The target is the antitoxin Xre/MbcA/ParS-like toxin-binding domain-containing protein from Microvirga.

Target sequence: MPLNGSDREFTPYTAEKVDPLVDQAITHLERQIEQLRSLKGATPEIAMVIGKAHEIFGDLGALWLVRQNQVLQARPLDLIAQGKTDQVLQLLGQIEYGVYV

Starting nanobody (VHH), numbered sequentially along the chain: QVQLQESGGGLVQPGGSLTLSCAASGYDFRLLTLGWFRQAPGKENEGVAAITSRVGRTTYADSVKGRFTISRDNAKDTVYLRMNSLKPEDTAIYYCASNVPNFESDGSEEYWGQGTQVTVSS

Co-folded model of the target and the binder:
């Protein structure tokens, strides 16, 4: 399998053009790490949700709280801050049980 | 992709006992919520029992509480349904089903076995 694209017709990318894309991805990940660190010392309510998310997603559980959620249309952490923890827990239950609920 | 294989069905007299098994493969068993559905002739599928991943919390249909016990053996990648005090109305095809969380979609996917017949003779 060829490792370069020299035998394909497309516009070549250069380091100057792609370095900002790499920086953008790095910045995104750094913000996620910062959000995860802020979960340390969680309130009992947030700790319960972290625990449930860990049961479902394993090591990615805490990250699930700080990512934009496609079903909730918000970050789960933000909904908890708005007093909508029941919606977050309901979604986790749907993900966990699927057709059994 | 998850594959589920049921076994242990058969013919039993009212008041008798059976244990169904469901062997899972093709995924990390510890992450699966697994359980049982049943379908009697001419009726819709009915959830019977489920056991969650990791912690192993159980839930049961009201019609089987106190008579059926679901358990999991993570070393054997197998879920069991122990059915006691069987009644003619428990006659059905029993299906093992698994729910697989999907982190990227914030949802889950379901997989089903082929089913095993349980017949409680009157």
């Amino acid at each position: 399998m060829p490792l370069n694209g020299s035998d394909r017709e497309f516009t070549p990318y250069t380091a100057e053009k792609v370095d900002p894309l790499v920086d953008q991805a790095i910045t995104h990940l750094e913000r996620q790490i910062e959000q995860l660190r802020s979960l340390k010392g969680a309130t009992p309510e947030i700790a319960m949700v972290i625990g449930k998310a860990h049961e479902i997603f394993g090591d990615l559980g805490a990250l699930w709280l700080v990512r934009q959620n496609q079903v909730l249309q918000a970050r789960p952490l933000d909904l908890i801050a708005q007093g909508k923890t029941d919606q977050v827990l309901q979604l986790l239950g749907q993900i966990e049980y699927g057709v059994y609920v | 992709q998850v594959q589920l294989q049921e076994s242990g069905g058969g013919l039993v007299q009212p008041g008798g006992s059976l244990t169904l098994s469901c062997a899972a493969s093709g995924y990390d068993f510890r992450l699966l919520t697994l359980g049982w559905f049943r379908q009697a002739p001419g009726k819709e599928n009915e959830g019977v029992a489920a056991i969650t991943s990791r912690v192993g919390r159980t839930t049961y249909a009201d019609s089987v509480k106190g008579r059926f016990t679901i358990s999991r053996d993570n070393a054997k990648d197998t879920v069991y349904l122990r059915m006691n005090s069987l009644k003619p109305e428990d006659t059905a095809i029993y299906y093992c089903a698994s729910n697989v969380p999907n982190f990227e979609s914030d949802g889950s996917e379901e997989y089903w076995g082929q089913g095993t017949q349980v017949t409680v003779s009157s």

The structures and binding effects described here, however plausible, are computed and have not been measured.

## Variant 1: V100K

Our calculations indicate that V100K favors complex formation with the target. Neither valine nor lysine at this CDR3 position keeps a steady contact with the target. Nearby, the salt bridge to target Arg67 passes from binder Glu104 to Asp106. The swap may therefore act indirectly, by changing how the loop sits. This variant becomes the best design so far.

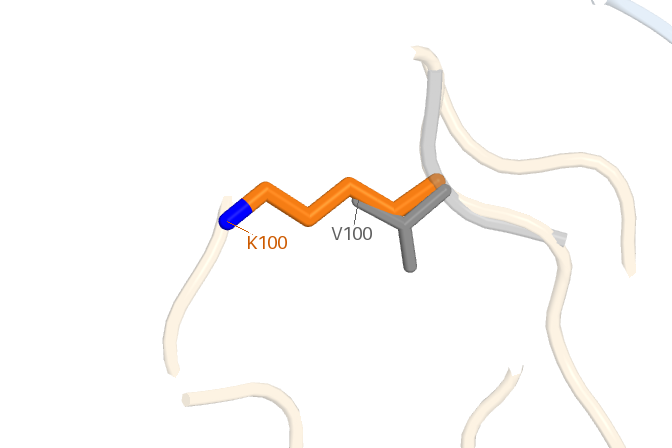
V100K, with the old side chain in gray and the new one in orange; target residues, blue in the close-ups, are too distant to be drawn here. In every panel, a dashed line is a polar contact in that particular model; the text goes by what most predictions agree on, which may be fewer bonds.

## Variant 2: R57T

R57T in the binder is expected to lower affinity for the target. Arg57 in CDR2 forms salt bridges with target Glu55 and Glu96, despite the like charge of target Lys52 nearby. Threonine is short and uncharged, and only grazes target Tyr97. Binder Leu31 also loses its packing against target Phe57. The attraction to the glutamates probably outweighs any repulsion from the lysine, and Arg57 stays.

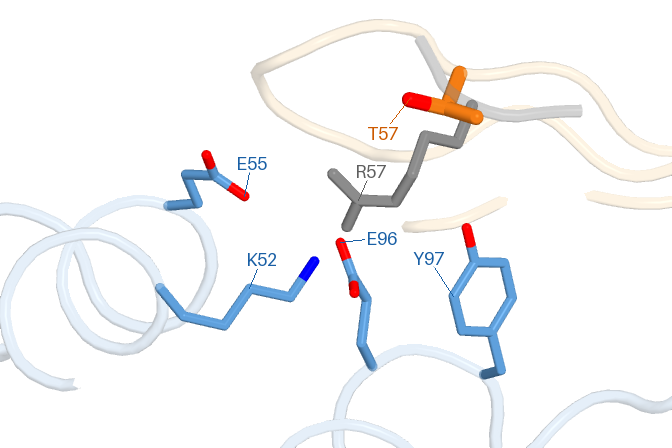
R57T with target Lys52, Glu55, Glu96 and Tyr97.

## Variant 3: N102D/E110T

The predicted binding outlook for N102D/E110T is neutral. Both swaps lie in CDR3. Residue 102 only brushes target Phe57, whether asparagine or aspartate, and threonine at 110 rests against target Val99 as glutamate does. Binder Leu31 loses contact with target Phe57, with no evident net cost. The pair is not carried forward.

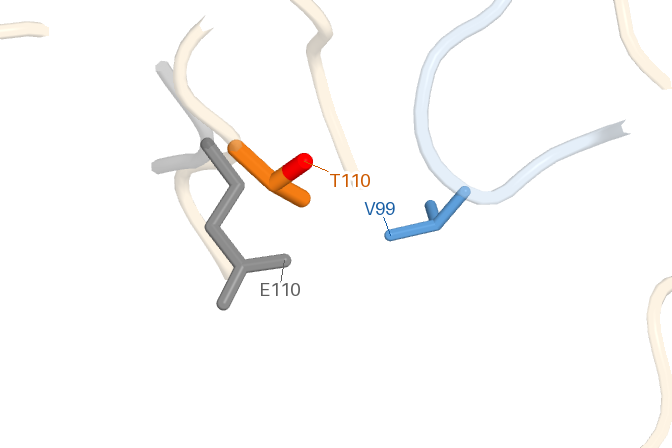
E110T with target Val99.

## Variant 4: R57W/E110I

R57W/E110I is a predicted loss for binding. Isoleucine at 110 preserves the packing on target Val99, but tryptophan at 57 gives up the salt bridges to target Glu55 and Glu96 for a glancing contact with Tyr97. Packing also disappears between binder Leu31 and target Phe57, and between binder Asn99 and target Gly98. Given R57T, the missing charge is the likelier cause, although the swaps are not separated here. Neither is kept.

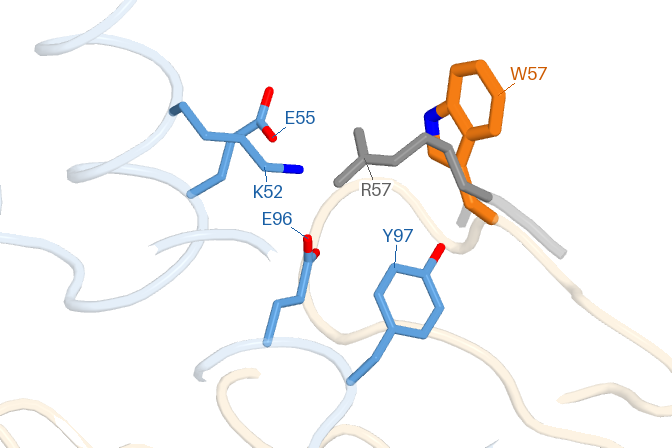
R57W with target Lys52, Glu55, Glu96 and Tyr97.

## Variant 5: L31F/D106L

As a result of L31F/D106L, predicted affinity decreases sharply. The variant cannot be placed reliably on the target, so only the old contacts are informative. Leu31 in CDR1 packs against target Phe57. Asp106 in CDR3 pairs with target Arg67 and hydrogen-bonds to Trp64, Asn69 and the backbone of Gln70. A leucine side chain cannot supply these polar interactions, but the larger ring at 31 could also contribute. Both swaps are dropped.

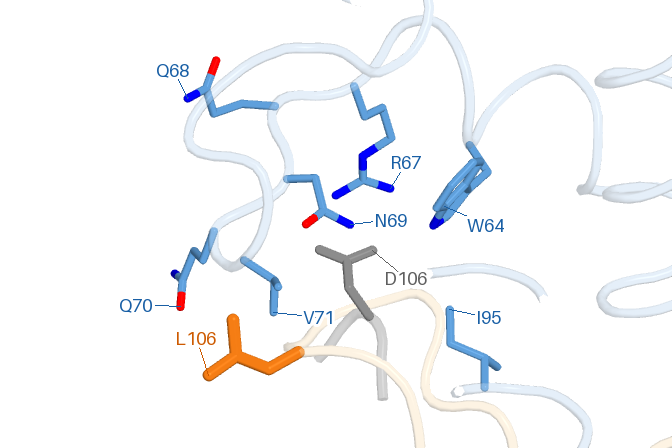
D106L with target Trp64, Arg67, Gln68, Asn69, Gln70, Val71 and Ile95.

## Variant 6: G107T

Our calculations indicate that G107T is about neutral toward complex formation. Gly107 in CDR3 lies at the fringe of target Ile95, and threonine adds only a faint contact with target Val71. Binder Asn99 meanwhile stops packing on target Gly98. There appears to be room for a small side chain here, with little for it to grip. The best design so far is unchanged.

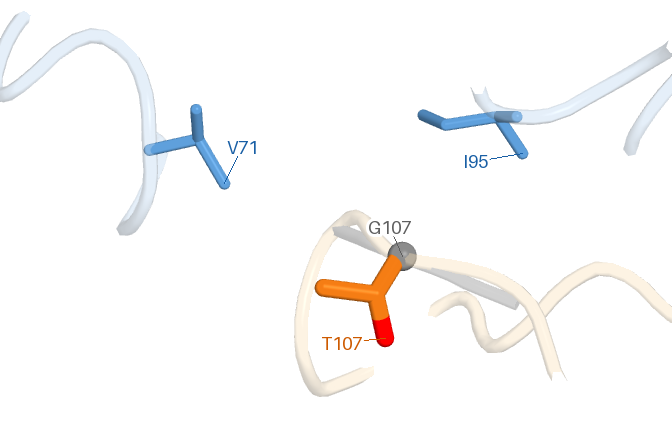
G107T with target Val71 and Ile95.

## Variant 7: T52Q/G107T

T52Q/G107T is expected to lower affinity for the target. Thr52 in CDR2 packs against target Glu96 and Tyr97. Glutamine gains a hydrogen bond to Tyr97 but leaves Glu96, while binder Arg57 loses its salt bridges and Leu31 its contact with target Phe57. Since G107T alone is neutral, T52Q is the probable cause, perhaps because its longer side chain displaces Arg57. A new hydrogen bond need not repay what it disturbs, and the variant is set aside.

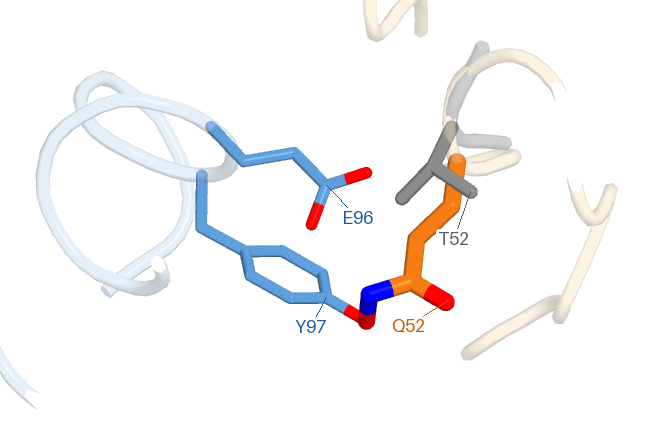
T52Q with target Glu96 and Tyr97.

## Variant 8: F103Y

The predicted binding outlook for F103Y is strongly negative. Phe103 in CDR3 sits among target Phe57, Leu60, Leu63, Trp64 and Arg67, and its backbone hydrogen-bonds to Arg67. With tyrosine, no dependable binding mode emerges. The only difference is a hydroxyl group, which suggests that this largely hydrophobic pocket lacks the space or the polar partner to accept it. Phe103 is retained.

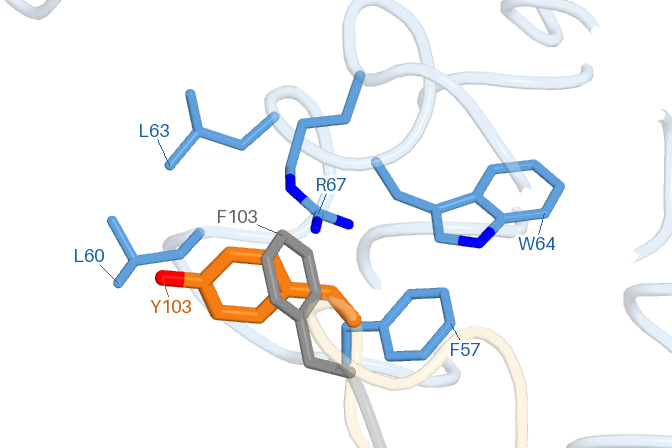
F103Y with target Phe57, Leu60, Leu63, Trp64 and Arg67.

## Variant 9: A50W/E110T

A50W/E110T is a predicted gain for binding. Ala50 in CDR2 packs on target Tyr100, and Glu110 on target Val99, yet neither replacement holds a steady contact in this model. The contacts thus do not explain the result. E110T was part of a neutral pair earlier, which hints at the tryptophan without isolating it. Both swaps join V100K in the best design so far.

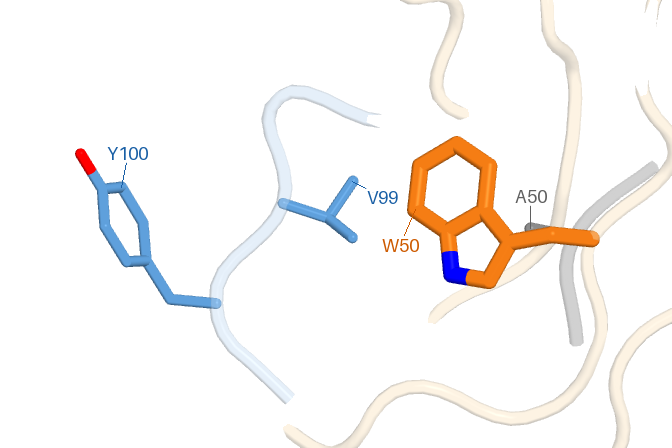
A50W with target Val99 and Tyr100.

## Variant 10: R54M

As a result of R54M, predicted affinity falls steeply. Arg54 in CDR2 makes only marginal contact with target His54, yet the methionine variant has no trustworthy placement on the target. So light a contact does not account for the effect. The arginine might support the loop's shape or offer a favorable charge near target Glu55, and it is kept.

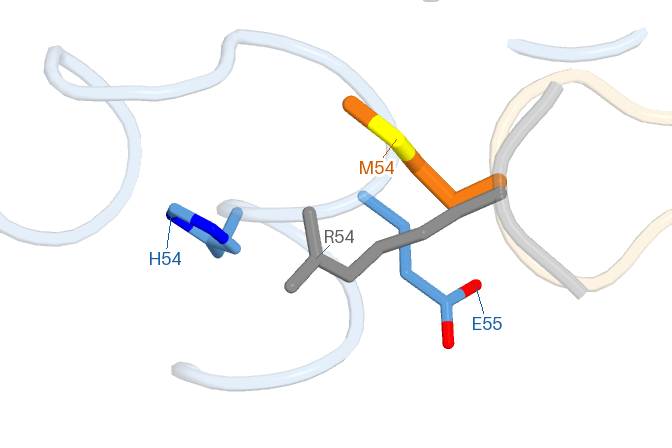
R54M, laid onto the earlier design's pose, with target His54 and Glu55.

## Variant 11: R30S/G107T

Our calculations indicate that R30S/G107T favors complex formation. Position 30 in CDR1 has no lasting target contact as either arginine or serine, and Thr107 again just skims target Val71 and Ile95. The contacts offer no clear explanation. G107T was neutral in an earlier background, so R30S may matter more, but it is not tested alone. The pair is carried into the best design so far.

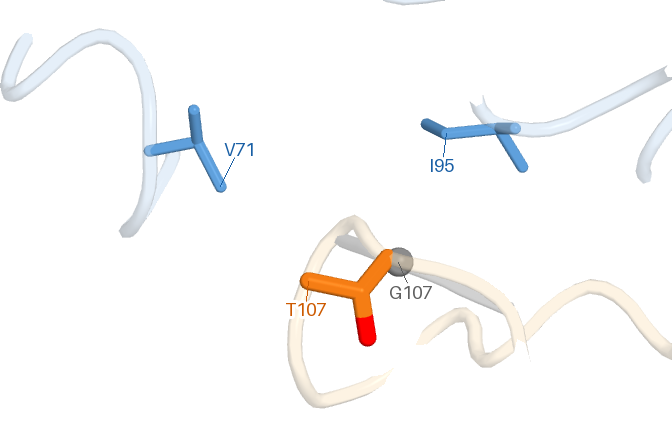
G107T with target Val71 and Ile95.

## Variant 12: S98F/F103H

S98F/F103H is expected to lower affinity greatly. In CDR3, phenylalanine at 98 loses the serine's slight contact with target Tyr100. Histidine at 103 remains in the pocket and adds hydrogen bonds to target Arg67 and the Leu60 backbone, but no longer packs on Leu63. Binder Arg57 also gains a hydrogen bond to target Tyr97. Burying a polar ring may cost more than these bonds return, though S98F could share the blame. Neither swap is adopted.

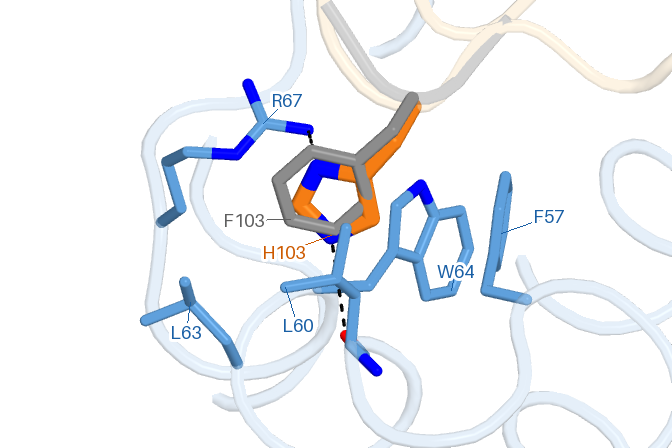
F103H with target Phe57, Leu60, Leu63, Trp64 and Arg67.

## Variant 13: W50M

The predicted binding outlook for W50M is negative. In the model of the best design so far, Trp50 packs against target Tyr97 and Tyr100. Methionine reaches the same residues, and binder Ser108 gains a hydrogen bond to the backbone of target Ile95. A broad, rigid ring plausibly fits the tyrosines better than a flexible chain does, so Trp50 stays.

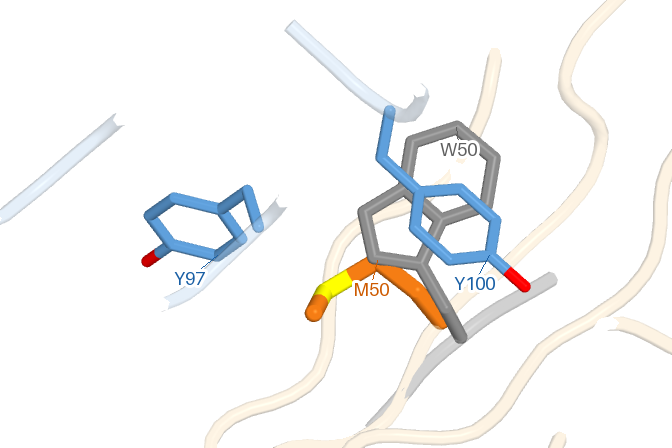
W50M with target Tyr97 and Tyr100.

## Variant 14: W50F/F103N

W50F/F103N is a large predicted loss for binding, and no reliable complex is obtained. Phenylalanine offers a smaller ring to target Tyr97 and Tyr100, while asparagine puts a short polar group where Phe103 fills the hydrophobic pocket. The latter fits the earlier results at 103, but the two effects cannot be separated. Both swaps are discarded.

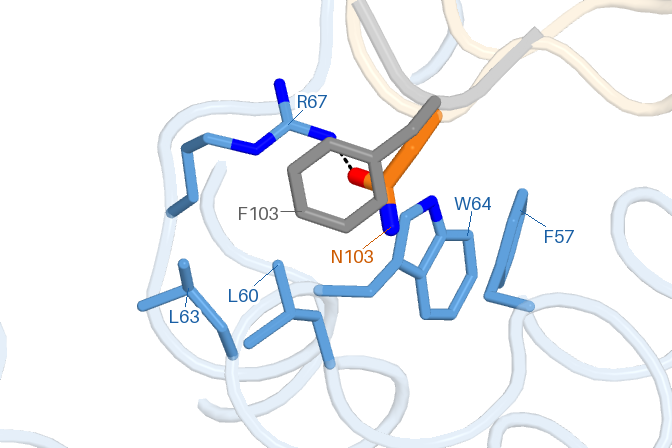
F103N with target Phe57, Leu60, Leu63, Trp64 and Arg67.

## Variant 15: D106L

As a result of D106L alone, predicted affinity drops sharply, and the binder again finds no convincing position on the target. This swap is therefore damaging even without L31F. Leucine resembles aspartate in shape, so the likely requirement is the carboxylate, which pairs with target Arg67 and accepts hydrogen bonds from Trp64, Asn69 and the Gln70 backbone. Asp106 is retained.

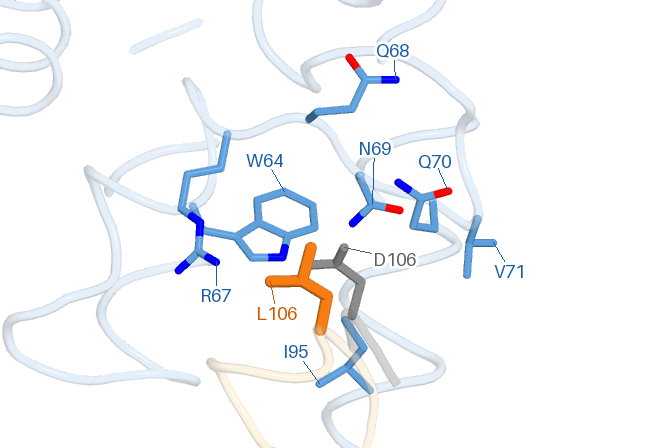
D106L with target Trp64, Arg67, Gln68, Asn69, Gln70, Val71 and Ile95.

## Variant 16: T33S/F103V

Our calculations indicate that T33S/F103V disfavors complex formation. Serine at 33 in CDR1 keeps the hydrogen bond to the backbone of target Glu96 but loses the threonine's packing on Tyr100. Valine at 103 still packs on target Phe57, Leu60 and Trp64, but not on Leu63 or Arg67. Binder Thr59 now touches target Tyr100, while the backbones of binder Gly35 and Ala97 lose their hydrogen bonds to it. Either smaller side chain could loosen the fit, and neither is kept.

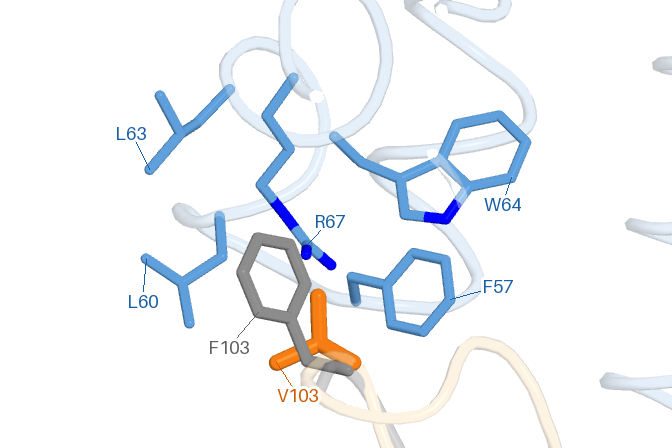
F103V with target Phe57, Leu60, Leu63, Trp64 and Arg67.

## What the target wants from a binder

The best design overall is variant 11, which carries R30S/A50W/V100K/G107T/E110T. It is predicted to bind far better than the starting nanobody, with moderate confidence in the modelled interface.

Final sequence: QVQLQESGGGLVQPGGSLTLSCAASGYDFSLLTLGWFRQAPGKENEGVAWITSRVGRTTYADSVKGRFTISRDNAKDTVYLRMNSLKPEDTAIYYCASNKPNFESDTSETYWGQGTQVTVSS

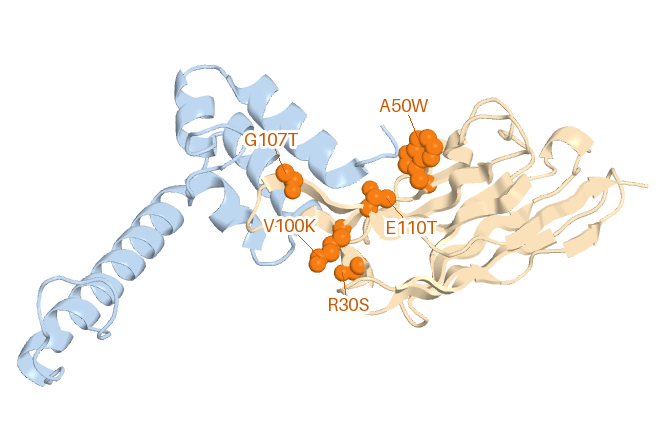
The whole final complex, with the target in pale blue, the binder in pale orange and the side chains that differ from the start as orange spheres.

The predictions favor a CDR3 that combines hydrophobic and polar anchors. Binder position 103 suits phenylalanine, which fills the pocket of target Phe57, Leu60, Leu63, Trp64 and Arg67. Position 106 suits aspartate, facing target Arg67 and the neighboring hydrogen-bond donors.

In CDR2, they favor arginine at 57 for target Glu55 and Glu96, a compact threonine at 52, and tryptophan at 50 against target Tyr97 and Tyr100. That last tyrosine also meets binder Thr33, Phe37 and the backbones of Gly35 and Ala97. Arg54 is worth keeping despite its sparse contacts. Positions 102, 107 and 110 appear more tolerant, while Lys100 and possibly Ser30 seem to help indirectly.

The predictions argue against polar or smaller side chains at 103, a hydrophobic replacement at 106, removing the charge at 54 or 57, and lengthening residue 52. Extra hydrogen bonds do not rescue the variants that disturb these positions.